# Designing a nanobody against a Beijerinckia response regulator

The target is a response regulator transcription factor from Beijerinckia sp. L45, possibly just one domain of it.

Target sequence: MVSVVLVEDDKAVREALRFSLAIEGFDILAYDSAEAFLRDDHALLSQCLVVDQQMPGMTGIDLVAALRKRECLIPSILITTWPRQALRMRAFQAGCRAILEKPLKGNVLSDCIHAAIREARSRPA

Starting nanobody, numbered sequentially along the chain: QVQLQESGGGLVQAGGSLRLSCAASGSSGSIADLGWYRQAPGKLRELVAAIEDDGDIQYADSVKGRFTISRDNAKNTVYLQMNSLKAEDTAVYYCNALVRYGGLYLAYWGQGTQVTVSS

Predicted starting complex, target first:
């Protein structure tokens, strides 16, 4: 069972993504804020983070940066609209694995999650 | 898939110059950005300079006026001319490519090249 954290403040989007990813076989832990996720120690053991950039309080990039400061290396996928160069640079500097531009098409999110987890597991010894 | 090969690092005295180059090879996606990041011991990796496919450039404030990034699109090669080097510039410099696959961006990184500035 592949465990994934989803952080998305918009309830309709969060519920749609939770449902879609559950159909794909993922075990989803969903949060309506970065702060709510950071308070849940069990969630920090999940295999992948999917986080929306645009949120009140901590943004998706802020969350990833905070996780890296805590030495949490959870593979992190940022979802955003119109990722201009400055946003792309900040995201990857913070430690994001990938950026997915909205709207999400086909199985791109599911494929990206599987690839991120596979890459993390196959690191050279 | 994308492979990045850095060259040009080394030991140089303060006030000196080095030129880094990085060639990108591979058969995937379009390269949206090429650039350089650096990481000093005990510090987080930081952006040094990046250049977009259309020529837009971003520099870290700490290197503006001293470093110049350029790109040869025909060779998929990025260069960093580093002048007026300071001890604070000592770090491992990593070449970076951000490759776009439709709505997906992925980062590829080189192995790094050491730059050491002695005073």
């Amino acid at each position: 069972m592949v465990s994934v954290v989803l952080v998305e403040d918009d309830k309709a989007v969060r519920e749609a993504l939770r449902f879609s990813l559950a159909i794909e076989g993922f075990d989803i832990l969903a949060y309506d804020s970065a702060e709510a996720f950071l308070r849940d120690d069990h969630a920090l053991l999940s295999q992948c983070l999917v986080v929306d950039q645009q949120m009140p309080g901590m943004t998706g990039i802020d969350l990833v940066a905070a996780l890296r400061k805590r030495e949490c290396l959870i593979p992190s996928i940022l979802i955003t609209t119109w990722p201009r160069q400055a946003l792309r640079m900040r995201a990857f500097q913070a430690g994001c694995r990938a950026i997915l531009e909205k709207p999400l098409k086909g199985n791109v999110l599911s494929d990206c999650i599987h690839a991120a987890i596979r890459e993390a597991r196959s690191r050279p010894a | 898939q994308v492979q990045l090969q850095e060259s040009g690092g080394g030991l140089v005295q303060a006030g000196g110059s080095l030129r880094l180059s990085c060639a990108a090879s591979g058969s995937s996606g379009s390269i949206a950005d090429l650039g350089w990041y650096r990481q000093a011991p005990g510090k987080l990796r930081e952006l040094v300079a990046a250049i977009e496919d259309d020529g837009d450039i971003q520099y870290a404030d700490s290197v503006k006026g001293r470093f110049t990034i350029s790109r040869d699109n025909a060779k998929n090669t990025v260069y960093l001319q580093m002048n007026s080097l300071k001890a604070e510039d000592t770090a491992v410099y990593y070449c970076n490519a951000l490759v776009r696959y439709g709505g997906l961006y992925l980062a590829y990184w080189g192995q790094g090249t050491q730059v050491t500035v002695s005073s």

Every structure and binding outcome here is a computational prediction, not a measurement.

## The CDR loops

If we introduce D33E+E52Q+Y105L+A107G into the starting design, we see much looser predicted binding. Originally, binder D33 and E52 form salt bridges with target R88, while CDR3 residues Y105 and A107 rest against target F92. The variant cannot be placed reliably on the target, so no single change can be blamed. The starting design remains the current lead.

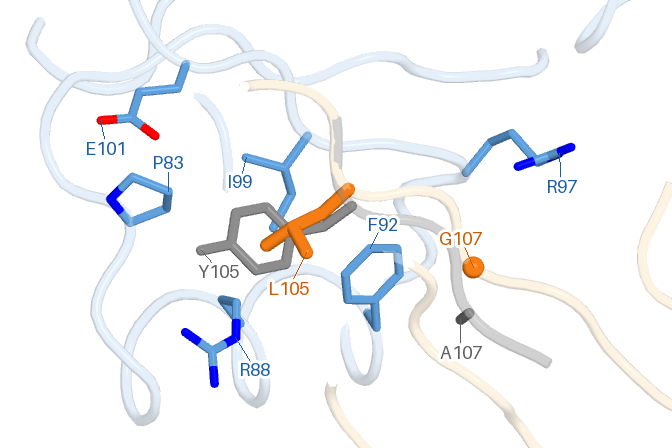
Y105L+A107G near target P83, R88, F92 and I99, with old side chains gray, new ones orange and target residues blue. Throughout, dashed lines are the polar contacts of just the one model drawn; a bond that most other predictions lack is treated as absent in the text.

A32D+D56N+G103Y+L106W is expected to leave affinity roughly intact. In the binder, W106 reaches beyond target A98 to R97, C112, A115 and A116, Y103 leans on target E101 and K105, and N56 hydrogen-bonds to target Q85. D32 makes no lasting contact. The extra contacts bring no clear gain, and the lead stays.

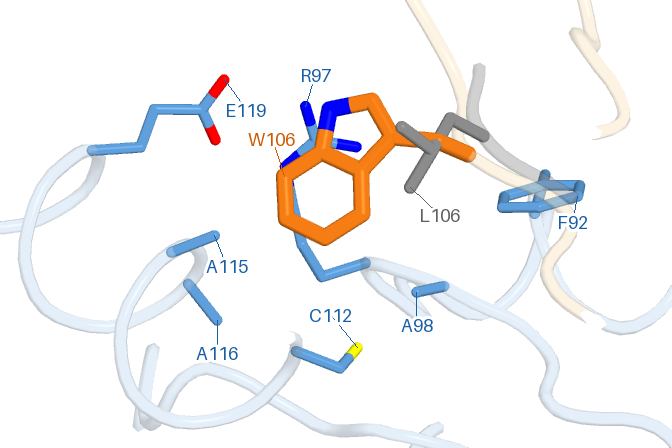
L106W with target R97, A98, C112, A115 and A116.

Next we model D33E+E52Y+R100K+Y105N, which appears to impair binding severely. These changes alter the acids paired with target R88, the arginine paired with target E101, and the tyrosine lying against target P83, R88, F92 and I99. No dependable pose emerges, perhaps because so many supports change together.

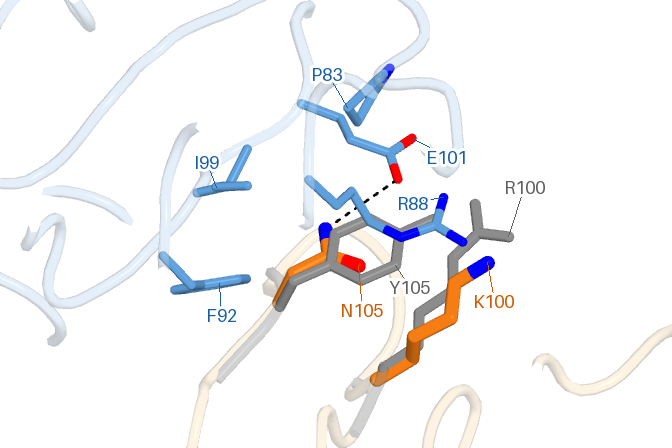
Y105N+R100K near target R88, F92, I99 and E101.

With I51T+G103N+Y105L+A107I, predicted binding is far looser. Binder L105 keeps the backbone hydrogen bond to target I99 but loses P83 and F92, suggesting that leucine covers this surface less well than tyrosine. Binder D33 and L98 also let go of target M89. New hydrogen bonds from N103 and the I107 backbone evidently do not compensate.

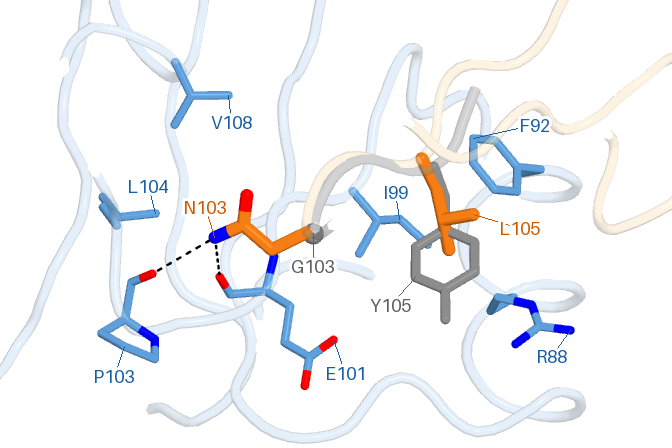
Y105L+G103N with target R88, F92, I99, E101 and P103.

A32E+A50M+D56Q+Y105E is expected to lower affinity sharply. The first three positions only graze the target's helix, whereas Y105E replaces a well-packed ring with a charge near target E101. That could be costly, though the model gives no trustworthy pose to check.

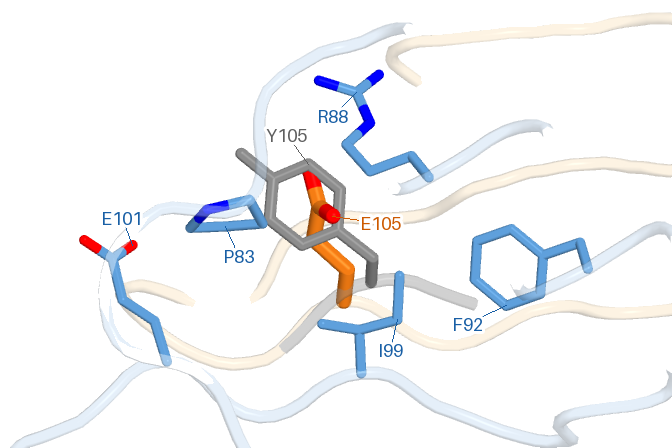
Y105E near target P83, R88, F92, I99 and E101.

## The target strand around E101

In the model, L98F+R100N+G103N+Y105H appears to impair binding. Neutral N100 gives up the salt bridge to target E101, and F98 no longer packs against target R88. Binder H105 gains a hydrogen bond to E101 but loses target F92. The new bond may be poor payment for the lost charge pair and packing.

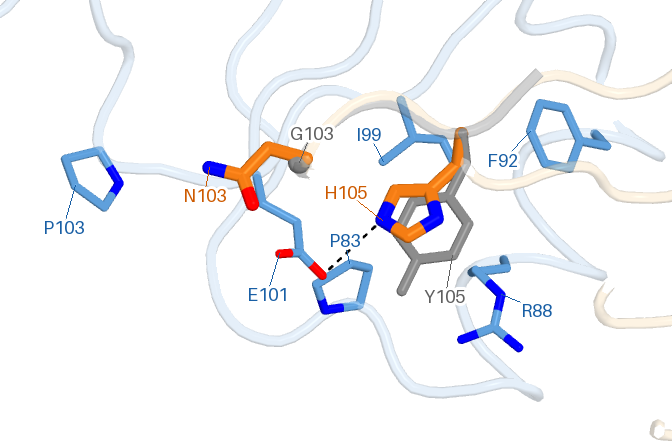
Y105H+G103N with target P83, R88, F92, I99 and E101.

If we introduce G103S+A107G, predicted binding tightens. Binder S103 keeps the backbone hydrogen bond to target E101 and adds light packing against it. G107 gives up alanine's contact with target F92, and its backbone now bonds to target R97. CDR3 plausibly pairs more fully with the target's strand, although either change could be responsible. Both carry forward in the new lead.

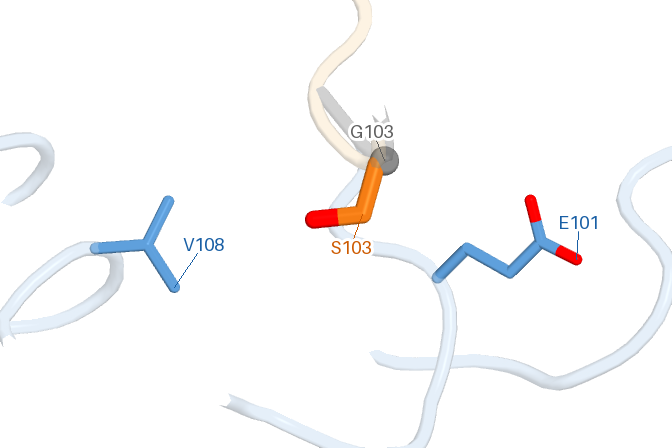
G103S with target E101 and V108.

D33V+I57T+S103T+Y105W is expected to lower affinity relative to this lead. Binder V33 loses aspartate's hold on target R88 and M89, and binder E52 loses its own bridge to R88. W105 touches target F92 and hydrogen-bonds to E101 but leaves P83, while T103 behaves much like serine. Leaving R88 without an acidic partner is one likely cost.

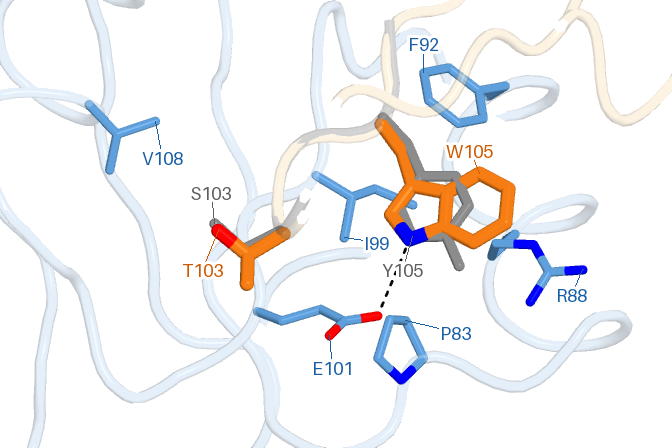
Y105W+S103T with target P83, R88, F92, I99 and E101.

## The target helix around R88 and M89

Modeling A50R+D56E+L98F+Y105E suggests badly impaired binding. In the lead, binder A50 and L98 pack against target M89, and Y105 against P83, R88 and I99. Bulkier groups near M89 and the loss of the tyrosine could each disturb the fit, but the pose is too uncertain to say.

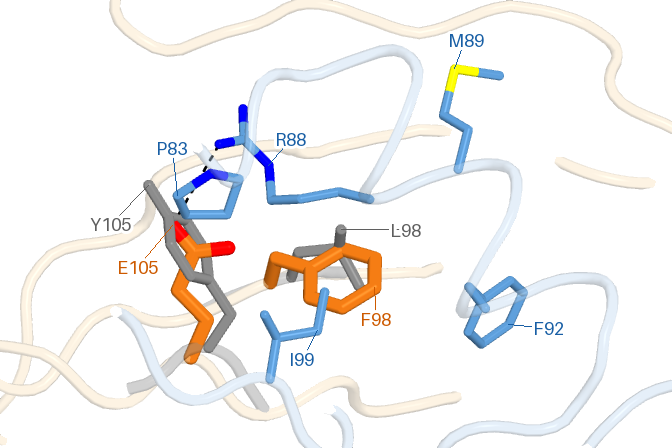
Y105E+L98F near target P83, R88, M89, F92 and I99.

Introduce D33E+Y108L, and we see much looser predicted binding. Glutamate keeps aspartate's charge, yet binder E33 loses the bridge to target R88 and only brushes M89. Binder Y37, A50 and L98 lose M89 too, so the longer acid may unsettle this patch. Binder Y108 had only skimmed target R97, but its replacement could also matter.

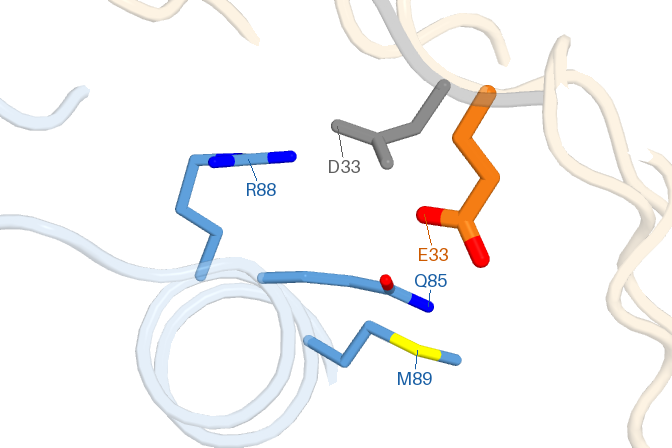
D33E with target Q85, R88 and M89.

S30P+D33L+E52D+L98E is expected to raise affinity. Binder positions 33 and 52 stop pairing with target R88, and E98 in CDR3 takes over the salt bridge while still packing against R88 and F92. L33 lies against target Q85 and M89, binder Y105 regains F92, and P30 makes no stable contact.

The likely benefit is a better division of labor: CDR3 supplies the acid for the arginine, leaving CDR1 free to offer a hydrophobic side chain to the methionine. The changes are not tested separately, and all four enter the new lead.

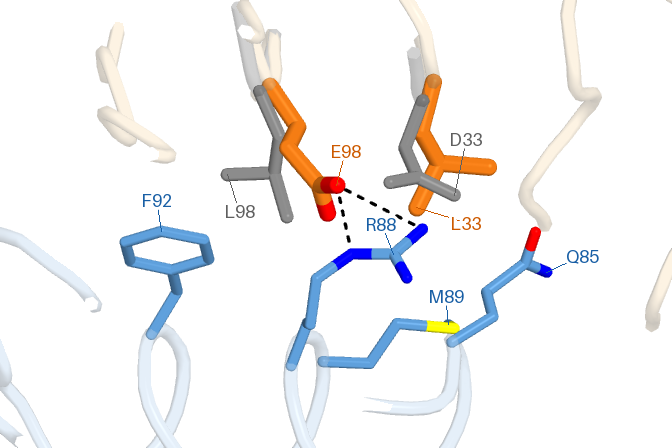
L98E+D33L with target Q85, R88, M89 and F92.

## CDR3 between helix and strand

Here we model R100K+Y105R, which appears to weaken binding. Binder K100 is still positive but does not maintain the bridge to target E101, perhaps lacking arginine's reach and geometry. R105 loses packing against target P83, F92 and I99 and brings a positive charge close to R88, where repulsion is likely.

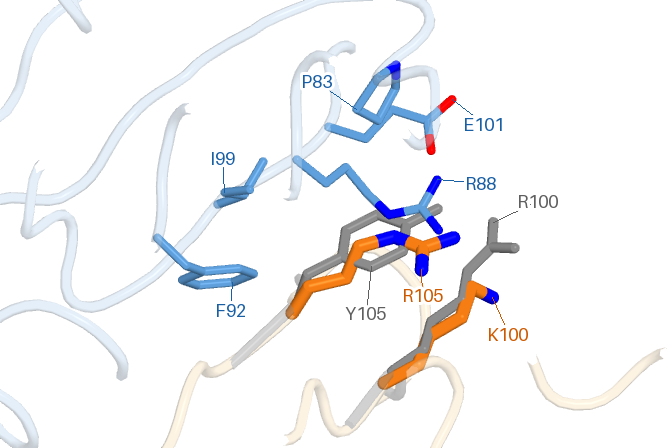
Y105R+R100K with target P83, R88, F92, I99 and E101.

With V99I+L104V, predicted binding holds about steady. Binder position 99 has no lasting target contact with either side chain, and V104 packs on target L100 as leucine did. These conservative hydrophobic swaps seem tolerated, but the lead is unchanged.

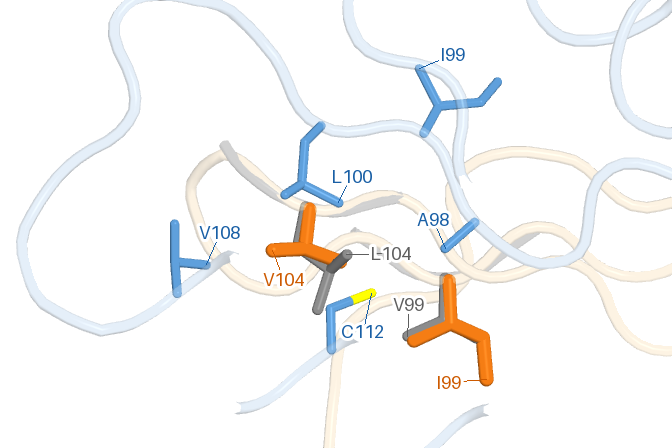
L104V+V99I near target A98, I99, L100 and V108.

L33I+S103T+L104Q+Y108L is expected to lower affinity greatly. Binder I33 keeps target Q85 but loses M89, possibly because it branches closer to the backbone. Q104 sets a polar group against hydrophobic target L100, while T103 and L108 alter little locally. Binder Y105 and W109 both lose target F92, and R45 loses its backbone bond to Q93, suggesting a wider loosening along the helix.

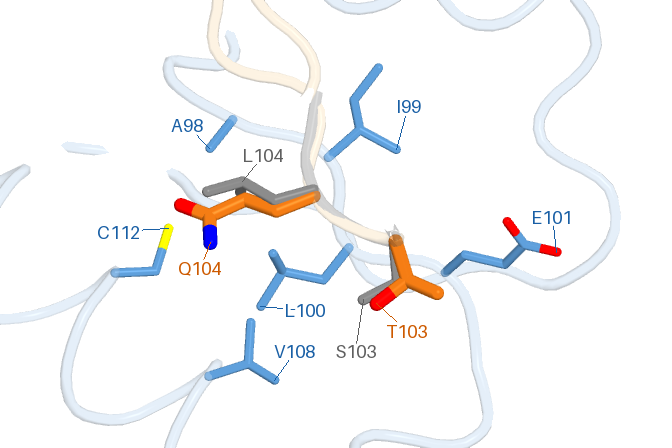
L104Q+S103T with target I99, L100, E101 and V108.

The modeled combination E98Y+S103L+Y105A+Y108L appears to impair binding severely. It removes the acid serving target R88 and cuts the binder's tyrosine at 105 down to a methyl group. Either loss could matter, but no convincing pose remains to separate them from the other changes.

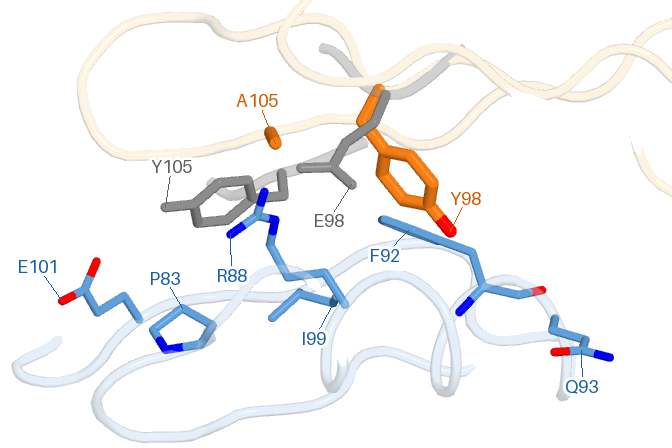
Y105A+E98Y laid onto the earlier design's pose, near target P83, R88, F92 and I99.

If we introduce Y105D+L106M, we see looser predicted binding. Binder M106 rests on target A98 just as leucine did. D105 keeps the backbone bond to target I99 but loses packing against it and P83, and forms no salt bridge with nearby R88. An acid seems a poor substitute for the ring's broad surface.

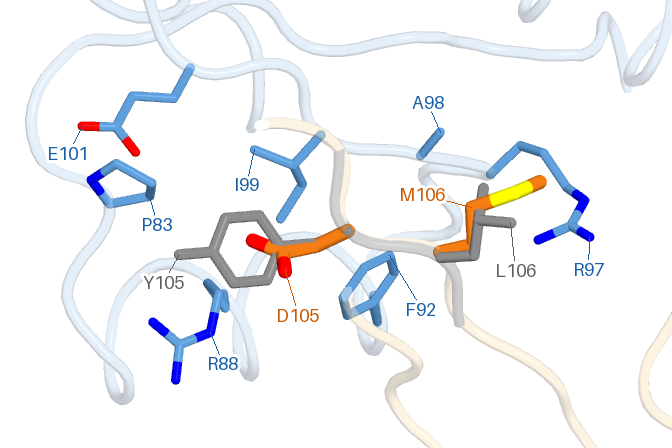
Y105D+L106M with target P83, R88, F92, A98 and I99.

E98Q+Y105L is expected to lower affinity. Binder Q98 preserves glutamate's shape and packing, but its salt bridge to target R88 becomes a neutral hydrogen bond. L105 loses packing against target P83 and I99, and binder R100 now sits near the like-charged R88. Both weaker charge pairing and reduced coverage may contribute.

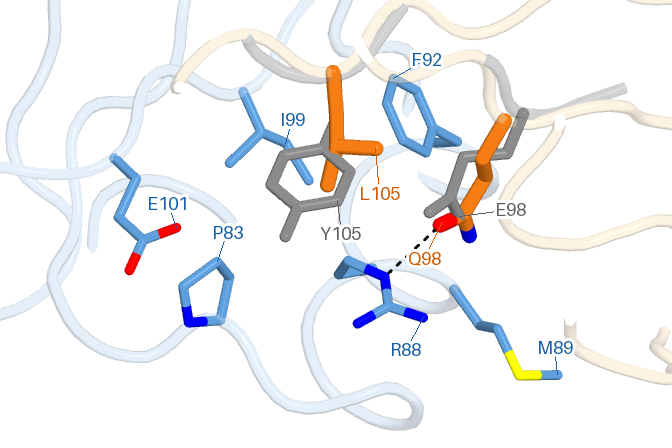
Y105L+E98Q with target P83, R88, F92 and I99.

When we model Y105K+Y108K, it appears to impair binding. Binder K108 finds a salt bridge with target E119, but K105 loses packing against target P83, F92 and I99. Contacts along the helix also shift, with binder L34 and A50 replacing L33 and L47 against target M89. The added charge pair apparently cannot offset these disruptions.

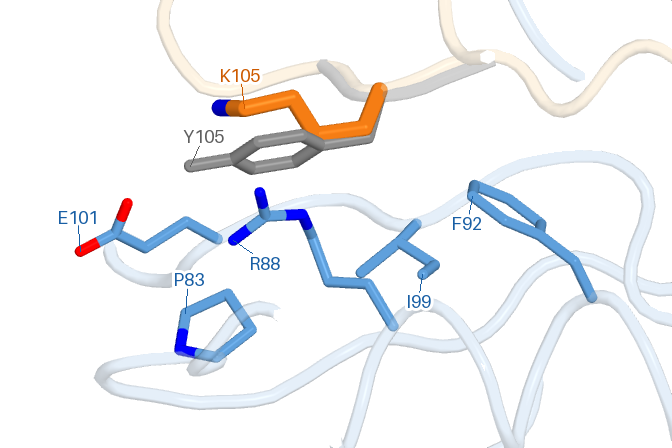
Y105K with target P83, R88, F92, I99 and E101.

## What this target wants from a binder

The best design carries S30P+D33L+E52D+L98E+G103S+A107G. It has a confidently modeled interface and is predicted to bind far better than the starting nanobody.

Final sequence: QVQLQESGGGLVQAGGSLRLSCAASGSSGPIALLGWYRQAPGKLRELVAAIDDDGDIQYADSVKGRFTISRDNAKNTVYLQMNSLKAEDTAVYYCNAEVRYGSLYLGYWGQGTQVTVSS

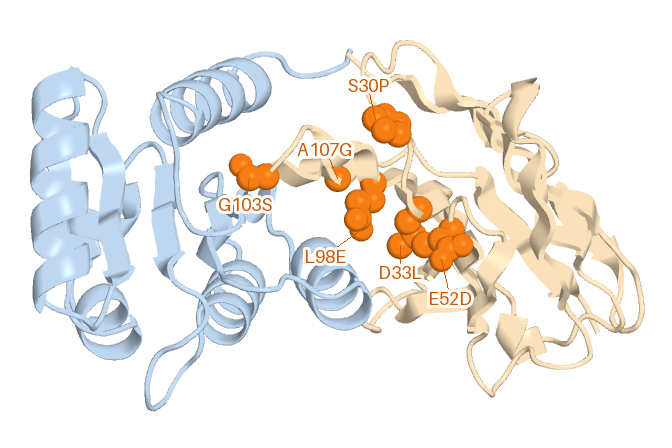
The final complex, with the target pale blue, the binder pale orange and side chains that differ from the start as orange spheres.

The predictions favor a CDR3 that runs along the target's strand, with backbone hydrogen bonds from binder 103, 105 and 107 to target E101, I99 and R97. Serine at 103 and glycine at 107 work well together. Hydrophobic side chains suit binder 104 and 106, facing target L100 and A98, though extra bulk at 106 shows no clear benefit.

Tyrosine is favored at binder 105, where it spans target P83, R88, F92 and I99. Every variant replacing it fares worse, whether the substitute is aromatic, aliphatic, polar or charged, although each also carries other changes.

On the helix, the models favor an acid for target R88, best supplied here by binder E98 in combination with L33 against Q85 and M89. The framework helps too, with binder L47 on target M89, W109 on F92, and Y37 and R45 at Q93. Arginine at binder 100 provides the partner for target E101.

The predictions argue against leaving R88 without an acid, crowding it with positive charge, or trading away packing on M89 and F92 for contacts at the rim. Even mild-looking swaps deserve caution: D33E, R100K and Y108L appear only in variants predicted to bind less well.